# Refining a minibinder against SKP1-like protein 18

The starting design was a helical minibinder of 65 residues, modelled with its first and third helices against SKP1-like protein 18 from Brassicaceae.

Target sequence: MSSNKILLTSSDGESFEIDEAVARKFLIIVHMMEDNCAGEAIPLENVTGDILSKIIEYAKMHVNEPSEEDEDEEAKKNLDSWDAKFMEKLDLETIFKIILAANYLNFEGLLGFASQTVADYIKDKTPEEVREIFNIENDFTPEEEEEIRKENAWTFNE

Starting binder: QSEREMRFEAGQLVLLEMAVSAVDSEEDKERVRREFAEELEERRGESPAVALDRLYYWVLRVMAQ

The predicted pose of the binder on its target:
């Protein structure tokens, strides 16, 4: 036996074998690993294989993350560059799914990074644009829209 | 579940991160998290569009302080 491997199964049945160090990024799984005799596959019922593969890719890149005290600025710059490329190639819907999956897995690093990425995207948008980004079109009655506008008139005057 | 519910849940997490990032101290971040949870509870039962819009305005207020 060479190394500890953790078996995960996505909601659509895809299997993943990852190192224990990588799996420990998913805090919801850590307790299961302590109680998992015989190394049975851990089912992840809310995460498709496509999304899980992306999450595992991020986790592998971050398993030996440099600490703030390391002062290795080149390694930190390379990781930041990798992170930017990782997120840039994803469409918004995929990023939403990653946010939800990272939250389910209690993967704080990815949750923070992915949600901040969307937050940065929307911070200069109007309330109407943000509404459309979160895609709740046709949910607003005219009465609801007017009420919200009145509640927040201070934003429209500045 | 539905696509709308998924986007609402993701939106909550985004808006929370936006508000927490707008303040510096851990005391203020803890206060913002607590206040956001109260806002979210107050919006329970509203349509996802209405709730997210109101949460976004609340975040704008946090950022303006």
């Amino acid at each position: 036996m060479s190394s500890n491997k953790i078996l995960l199964t996505s909601s659509d049945g895809e299997s993943f074998e990852i190192d224990e160090a990588v799996a420990r990024k998913f805090l919801i799984i850590v307790h299961m690993m302590e109680d998992n005799c015989a190394g049975e596959a851990i089912p992840l019922e809310n995460v498709t294989g496509d999304i899980l593969s992306k999450i595992i890719e991020y986790a592998k890149m971050h398993v030996n993350e440099p600490s703030e005290e390391d002062e290795d600025e080149e390694a930190k710059k390379n990781l930041d560059s990798w992170d930017a490329k990782f997120m840039e190639k994803l469409d918004l819907e995929t990023i939403f799914k990653i946010i939800l999956a990272a939250n389910y897995l209690n993967f704080e690093g990815l949750l923070g990074f992915a949600s901040q990425t969307v937050a940065d995207y929307i911070k200069d948008k109007t309330p109407e644009e943000v509404r459309e980004i979160f895609n709740i079109e046709n949910d607003f009655t005219p009465e609801e829209e007017e009420e919200i506008r009145k509640e927040n008139a201070w934003t429209f005057n500045e | 579940q539905s696509e709308r519910e998924m986007r609402f849940e993701a939106g909550q997490l985004v808006l929370l991160e936006m508000a927490v990032s707008a303040v510096d101290s851990e005391e203020d971040k803890e206060r913002v998290r607590r206040e956001f949870a109260e806002e979210l509870e107050e919006r329970r039962g509203e349509s996802p569009a209405v709730a997210l819009d109101r949460l976004y305005y609340w975040v704008l207020r946090v950022m303006a302080q």

Binder helix 1 lay along target residues Phe96 to Asn103 and Ser115 to Lys123, also reaching Phe134. Helix 3 faced target Pro127, Arg131, Phe140 and the stretch from Ile148 to Phe156. All structures and outcomes here were computed predictions, not laboratory measurements. Each round made substitutions in the best binder so far, called the parent sequence, and was judged against it.

## Round 1: Glu9Met + Arg54Ala

In helix 1, Glu9 rested on target Leu100. In helix 3, Arg54 lay against target Ile148 and formed salt bridges with Glu147 and Glu151.

The pair probably left the binder binding less tightly, according to the prediction, and was discarded. Met9 only grazed Leu100, Ala54 had no lasting partner, and binder Asp53 lost target Phe140. The missing salt bridges were a plausible cause, although neither substitution was tested alone.

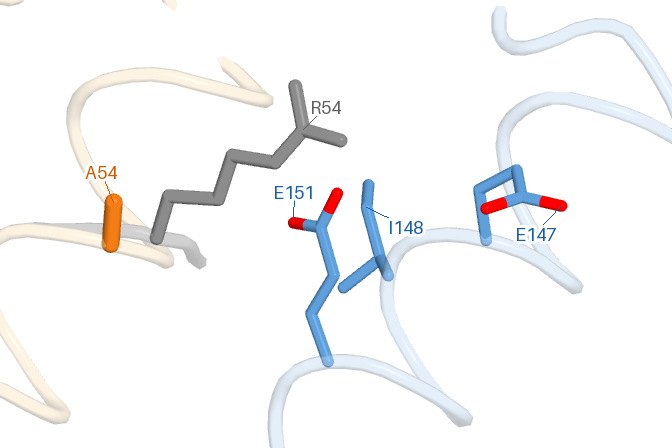
Arg54Ala, with the old side chain in gray, the new one in orange, and target Glu147, Ile148 and Glu151 in blue. Throughout, dashed lines are the polar contacts of just the one model drawn; a bond that most other predictions lack is treated as absent in the text.

## Round 2: Met18Tyr

Met18, in helix 1, sat against target Ala119, Ile122 and Lys123.

The binder bearing Met18Tyr was predicted to stick about as well as the parent sequence, so methionine stayed. Tyrosine kept those neighbors and hydrogen-bonded to the Lys123 backbone, while binder Ser21 lost its hydrogen bond to target Gln116. Gain and loss may have cancelled.

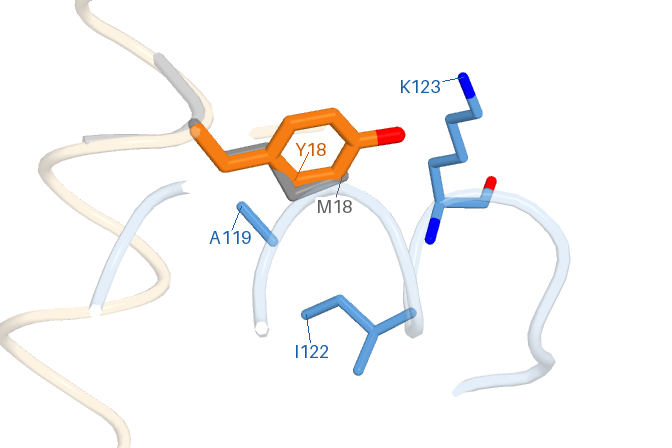
Met18Tyr beside target Ala119, Ile122 and Lys123.

## Round 3: Arg4Val

Arg4, near the start of helix 1, formed a salt bridge with Asp139 in a target loop.

The substitution raised predicted affinity and entered the parent sequence. Val4 made no persistent target contact, while binder Leu52 shifted from target Ile136 to Arg131. The salt bridge seemed dispensable, as exposed ones often are, but the contacts did not clearly explain the gain.

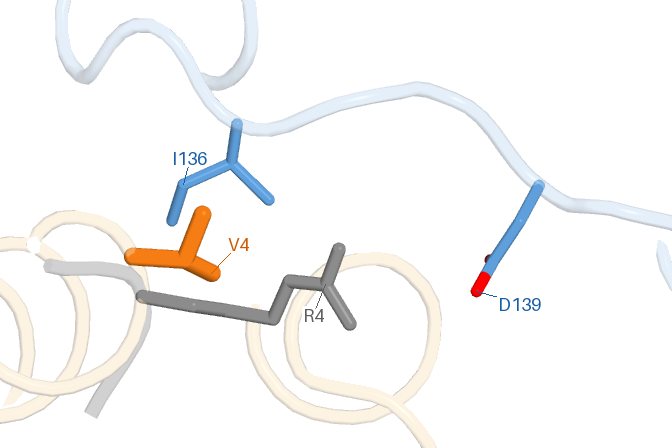
Arg4Val with target Ile136 and Asp139.

## Round 4: Val50Ala

Val50, early in helix 3, leaned on target Phe140.

Val50Ala probably left the modelled binding about as tight as before, and valine was retained. Alanine still reached Phe140, suggesting that a methyl group sufficed there.

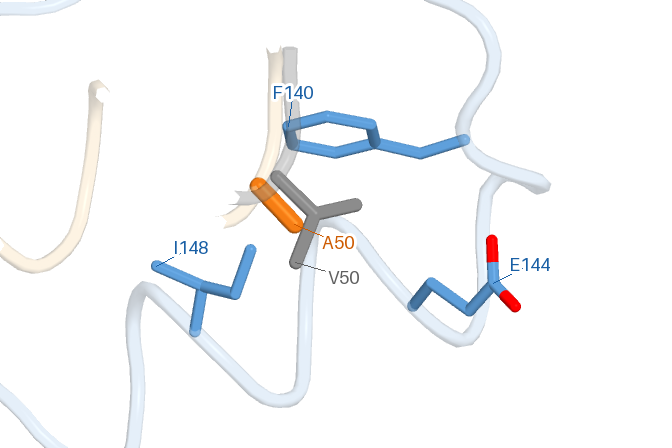
Val50Ala near target Phe140, Glu144 and Ile148.

## Round 5: Glu17Thr + Leu52Ile

Glu17 in helix 1 contacted target Ser115 and Gln116, and Leu52 in helix 3 contacted target Arg131 and Phe134.

The binder bearing both was predicted to stick worse than the parent sequence and was dropped. Thr17 kept the same partners, Ile52 exchanged Arg131 for Ile136, and binder Arg7 and Val14 lost target Phe96 and Ser115, respectively. Both new residues were beta-branched, a shape less suited to helices, so either might have disturbed the fit.

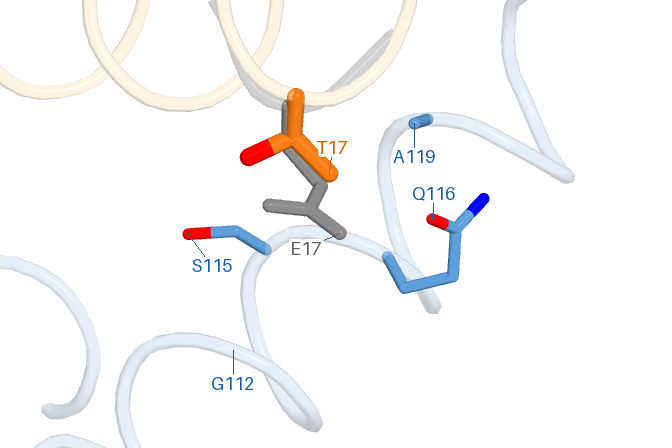
Glu17Thr with target Gly112, Ser115, Gln116 and Ala119.

## Round 6: Val14Tyr + Ala64Leu

Val14, midway along helix 1, sat among target Ser115, Val118, Ala119 and Phe134. Ala64, at the end of helix 3, brushed target Trp154.

Together the substitutions lowered predicted affinity sharply and were rejected. The binder could no longer be placed reliably on the target, so no new contacts could be read. One possibility was that tyrosine overfilled the space occupied by valine.

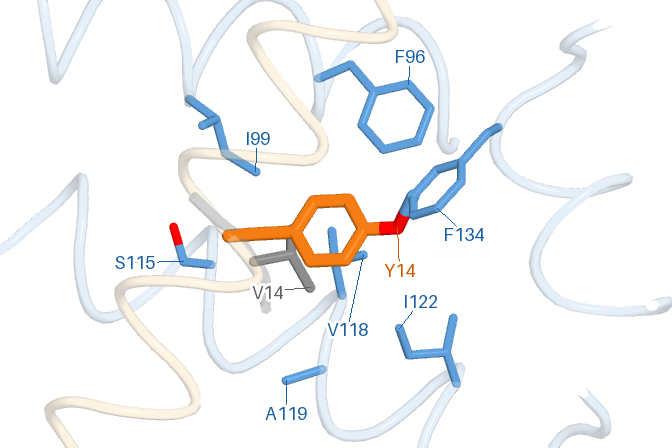
Val14Tyr among target Phe96, Ile99, Ser115, Val118, Ala119, Ile122 and Phe134.

## Round 7: Asp53Tyr + Leu60Val

In helix 3, Asp53 formed a salt bridge with target Arg131 and touched Phe140, while Leu60 skimmed target Trp154 and Thr155.

The pair probably loosened binding, by the computed comparison, and was set aside. Tyr53 met target Pro127, Phe140 and Ile148, and Val60 met Thr155. The salt bridge disappeared, and binder Val14 and Leu52 lost target Ser115 and Arg131, respectively. Either substitution could have shifted how the helices sat.

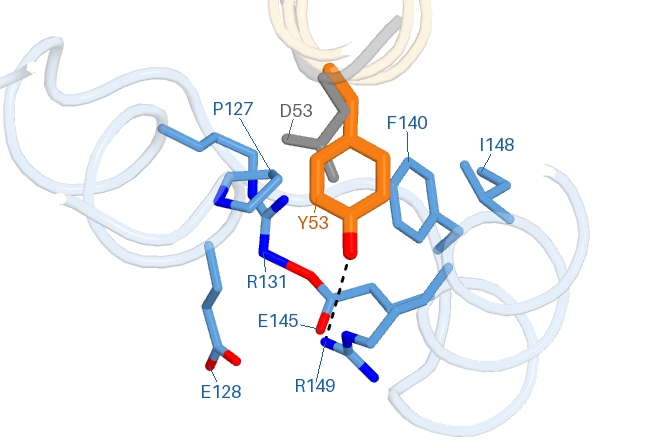
Asp53Tyr with target Pro127, Glu128, Arg131, Phe140, Glu145, Ile148 and Arg149.

## Round 8: Ala64Leu

Ala64, in glancing contact with target Trp154, was now replaced alone.

The binder bearing Ala64Leu was expected to stick about as well as the parent sequence, which stood. Leucine found no stable partner. Its neutrality pointed to Val14Tyr as the main source of the large loss in round 6.

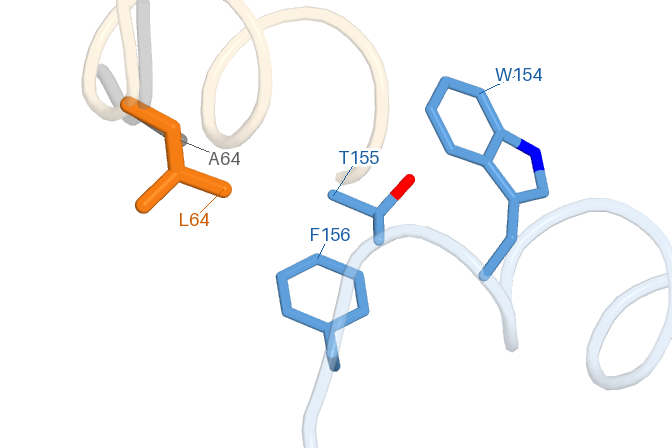
Ala64Leu near target Trp154, Thr155 and Phe156.

## Round 9: Leu15Ser

Leu15, in helix 1, only just reached target Ile122.

Leu15Ser lowered computed affinity and was not kept. Serine had no consistent target contact, and binder Leu52 lost target Arg131. Leucine, being hydrophobic and favorable to helices, may have supported the binder's own fold.

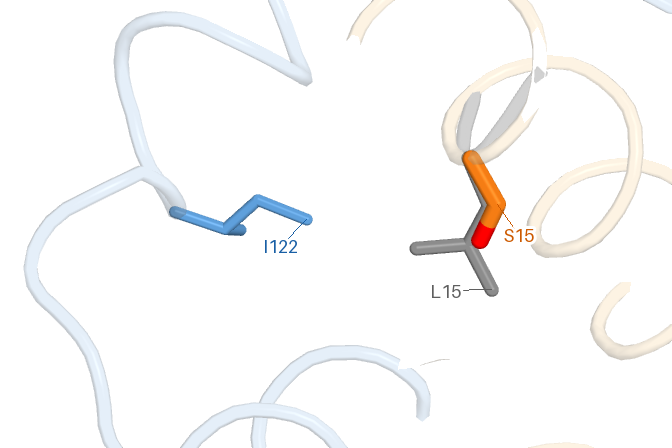
Leu15Ser beside target Ile122.

## Round 10: Glu17Gln + Met18Leu

In helix 1, Glu17 lay against target Ser115 and Gln116, and Met18 against target Ala119, Ile122 and Lys123.

The pair probably tightened binding, according to the prediction, and both were carried forward. Each kept its neighbors, and Gln17 added a hydrogen bond to Gln116 as binder Ser21 lost its own. Binder Tyr56 gained target Thr126, while binder Val14 lost Ser115. An amide able to donate hydrogen bonds, a less flexible hydrophobic side chain, or both might have helped.

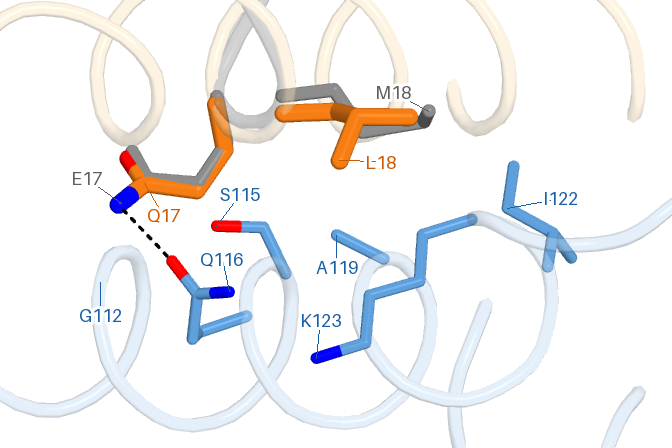
Glu17Gln + Met18Leu with target Gly112, Ser115, Gln116, Ala119, Ile122 and Lys123.

## Round 11: Gly11Ala

Gly11, within helix 1, made only marginal contact with target Phe134.

The binder bearing Gly11Ala was predicted to stick better and became the parent sequence. The new methyl group rested on Phe134. Binder Phe8, Leu52 and Tyr57 gained target Ile136, Val130 and Phe156, respectively, while binder Arg7, Leu52 and Tyr56 lost Phe96, Phe134 and Thr126. Alanine likely filled a small gap and steadied the helix.

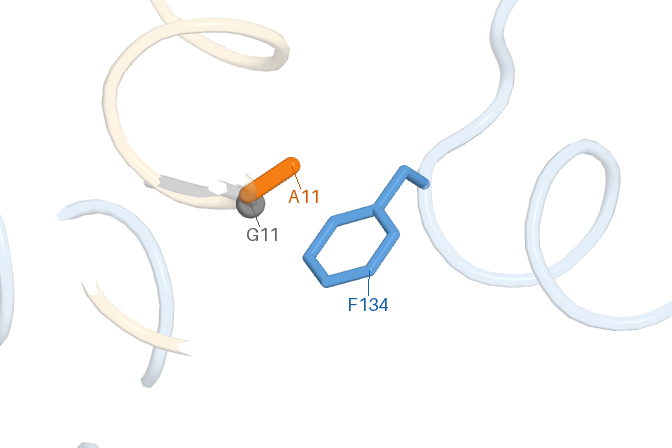
Gly11Ala beside target Phe134.

## Round 12: Ala64Thr

In the new parent sequence, Ala64 lay against target Trp154.

Ala64Thr kept predicted affinity essentially unchanged and was not adopted. Threonine merely brushed Trp154, and binder Tyr57 lost target Phe156. The tip of helix 3 appeared to contribute little.

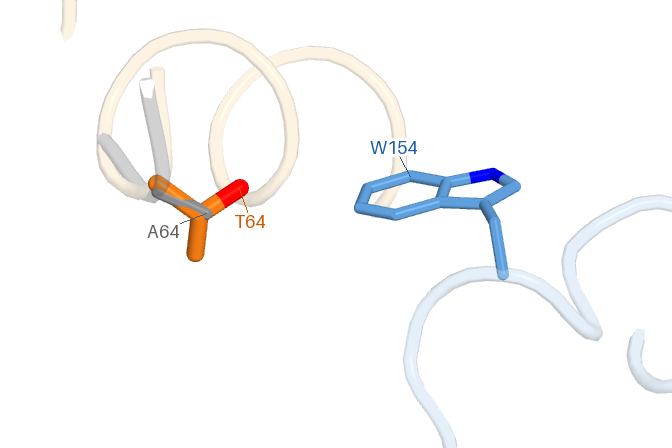
Ala64Thr beside target Trp154.

## Round 13: Arg7Met + Asp53Tyr

Arg7 in helix 1 touched target Asn135 and hydrogen-bonded to the Phe134 backbone. Binder Asp53 paired with target Arg131 and contacted Phe140.

These substitutions probably left modelled binding about as tight, and neither was kept. Met7 lay on target Phe96 and Phe134. Tyr53 hydrogen-bonded to Arg131 and spread across target Pro127, Phe140, Glu145 and Ile148, while binder Tyr56 lost its packing against target Lys125. Broader packing may only have repaid the lost polar interactions.

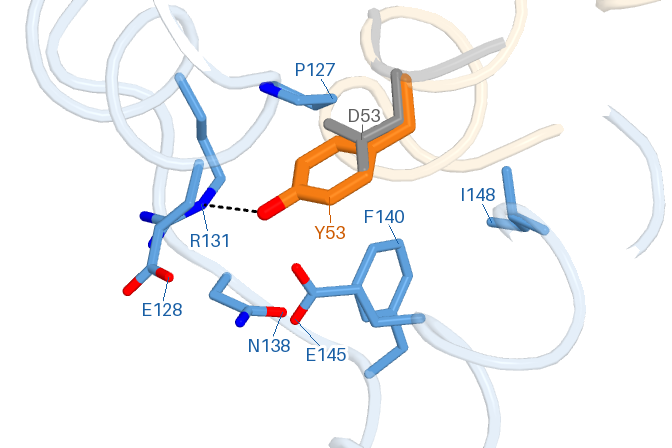
Asp53Tyr with target Pro127, Glu128, Arg131, Asn138, Phe140, Glu145 and Ile148.

## Round 14: Arg54His + Tyr56Trp

In helix 3, Arg54 touched target Ile148 and formed a salt bridge with Glu151. Tyr56 rested on target Lys125, Pro127 and Val130 and hydrogen-bonded to the Ile122 and Lys125 backbones.

The binder bearing both was predicted to stick about as well as the parent sequence, which was retained. His54 kept Ile148 without the salt bridge. Trp56 contacted target Ile122, Lys123, Pro127 and Val130 and kept the Lys125 hydrogen bond, but binder Val14 and Leu18 lost Ile122. The larger ring perhaps redistributed packing without improving it.

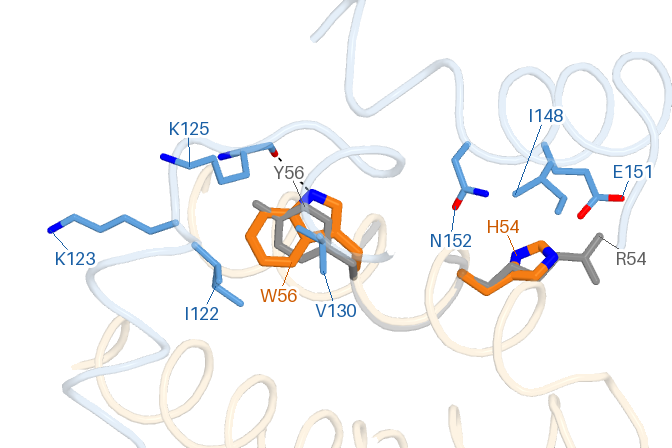
Arg54His + Tyr56Trp with target Ile122, Lys123, Lys125, Val130, Ile148, Glu151 and Asn152.

## Round 15: Arg7His + Met63Tyr

Arg7 engaged target Asn135 and the Phe134 backbone, while Met63, late in helix 3, grazed target Lys123.

The pair left computed affinity about the same and was not carried forward. His7 kept the backbone hydrogen bond, added one to target Glu93 and touched Phe96 and Phe134. Tyr63 had no lasting partner, and binder Ser21 regained its bond to target Gln116. The contacts did not explain why these additions brought no benefit.

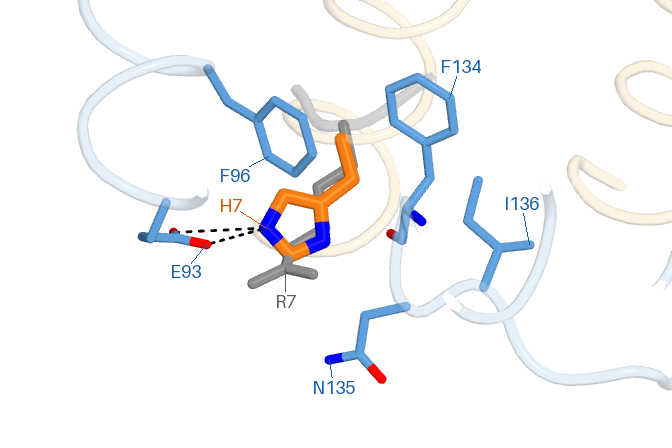
Arg7His with target Glu93, Phe96, Phe134, Asn135 and Ile136.

## Round 16: Asp53Ile

Asp53, which touched target Phe140 and formed the salt bridge with Arg131, was replaced alone.

Asp53Ile probably left predicted binding about as tight, so aspartate remained. Isoleucine lay against target Pro127 and Phe140, binder Leu52 moved from target Val130 to Phe134, and binder Tyr56 lost packing against Lys125. Hydrophobic contact apparently compensated for the salt bridge. With round 13, this cast suspicion on Leu60Val in round 7, although the parent sequence had since changed.

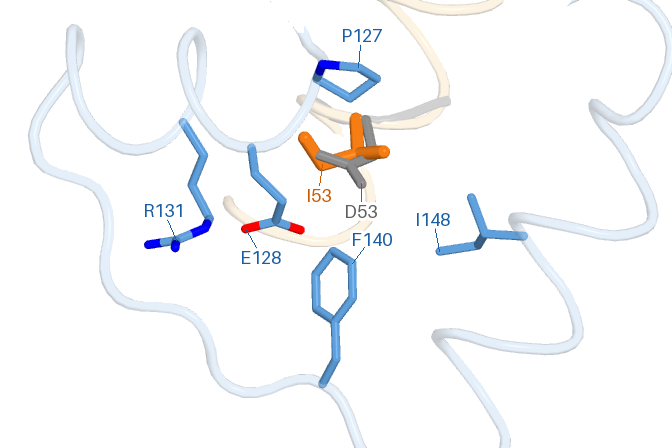
Asp53Ile with target Pro127, Glu128, Arg131, Phe140 and Ile148.

## Round 17: Leu18Ile

Leu18, in helix 1, contacted target Ala119, Ile122 and Lys123.

The binder bearing Leu18Ile was predicted to stick worse than the parent sequence, and leucine stayed. Isoleucine kept Ala119 and Ile122 but lost Lys123, although binder Ser21 regained its bond to target Gln116. Methionine, tyrosine and leucine had all reached Lys123, suggesting that branching next to the backbone fitted this site poorly.

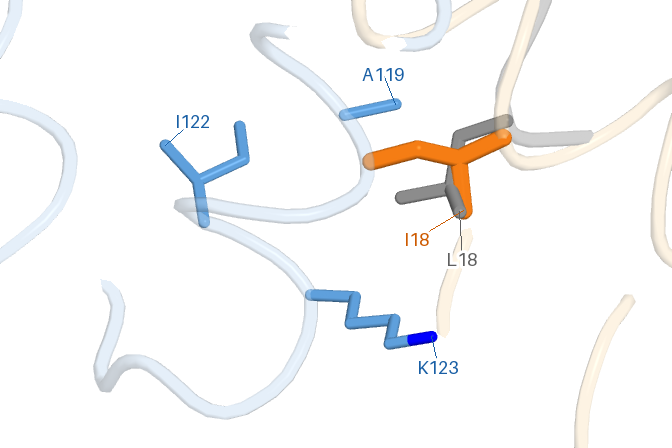
Leu18Ile beside target Ala119, Ile122 and Lys123.

## The final design

The best design emerged from round 11 and carried Arg4Val + Gly11Ala + Glu17Gln + Met18Leu. It was predicted to bind far better than the starting design, with a confidently modelled interface.

Final binder: QSEVEMRFEAAQLVLLQLAVSAVDSEEDKERVRREFAEELEERRGESPAVALDRLYYWVLRVMAQ

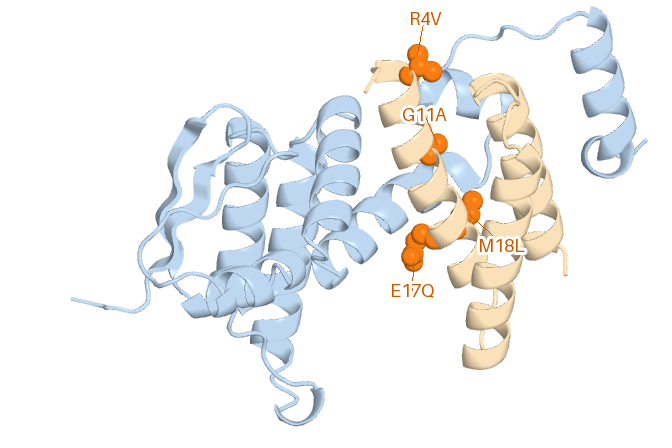
The final complex, with the target in pale blue, the binder in pale orange and the side chains that differ from the start as orange spheres.

## What this target wants from a binder

On binder helix 1, the predictions favored closely fitting hydrophobic residues: alanine at 11 against target Phe134, a compact valine at 14 beside target Val118 and Ala119, and leucine at 15, possibly for structural support. They also favored glutamine at 17 together with leucine at 18, facing target Gln116 and the Ala119 to Lys123 patch. At position 4, valine was preferred to arginine despite the lost salt bridge.

On binder helix 3, Leu52 and the aromatic Tyr56 and Tyr57 covered the target surface around Pro127, Val130 and Ile148, although Tyr57 was never varied. Position 53 accepted aspartate or isoleucine, and positions 50 and 64 tolerated the single substitutions tried. Position 54 seemed best served by a side chain reaching target Ile148.

The predictions argued against a bulky ring at binder position 14, serine at 15 and isoleucine at 18. Beta-branched residues at 17, 52 and 60 were also suspect, though tested only in pairs. Overall, small adjustments of fit were favored over larger side chains that simply touched more of the target.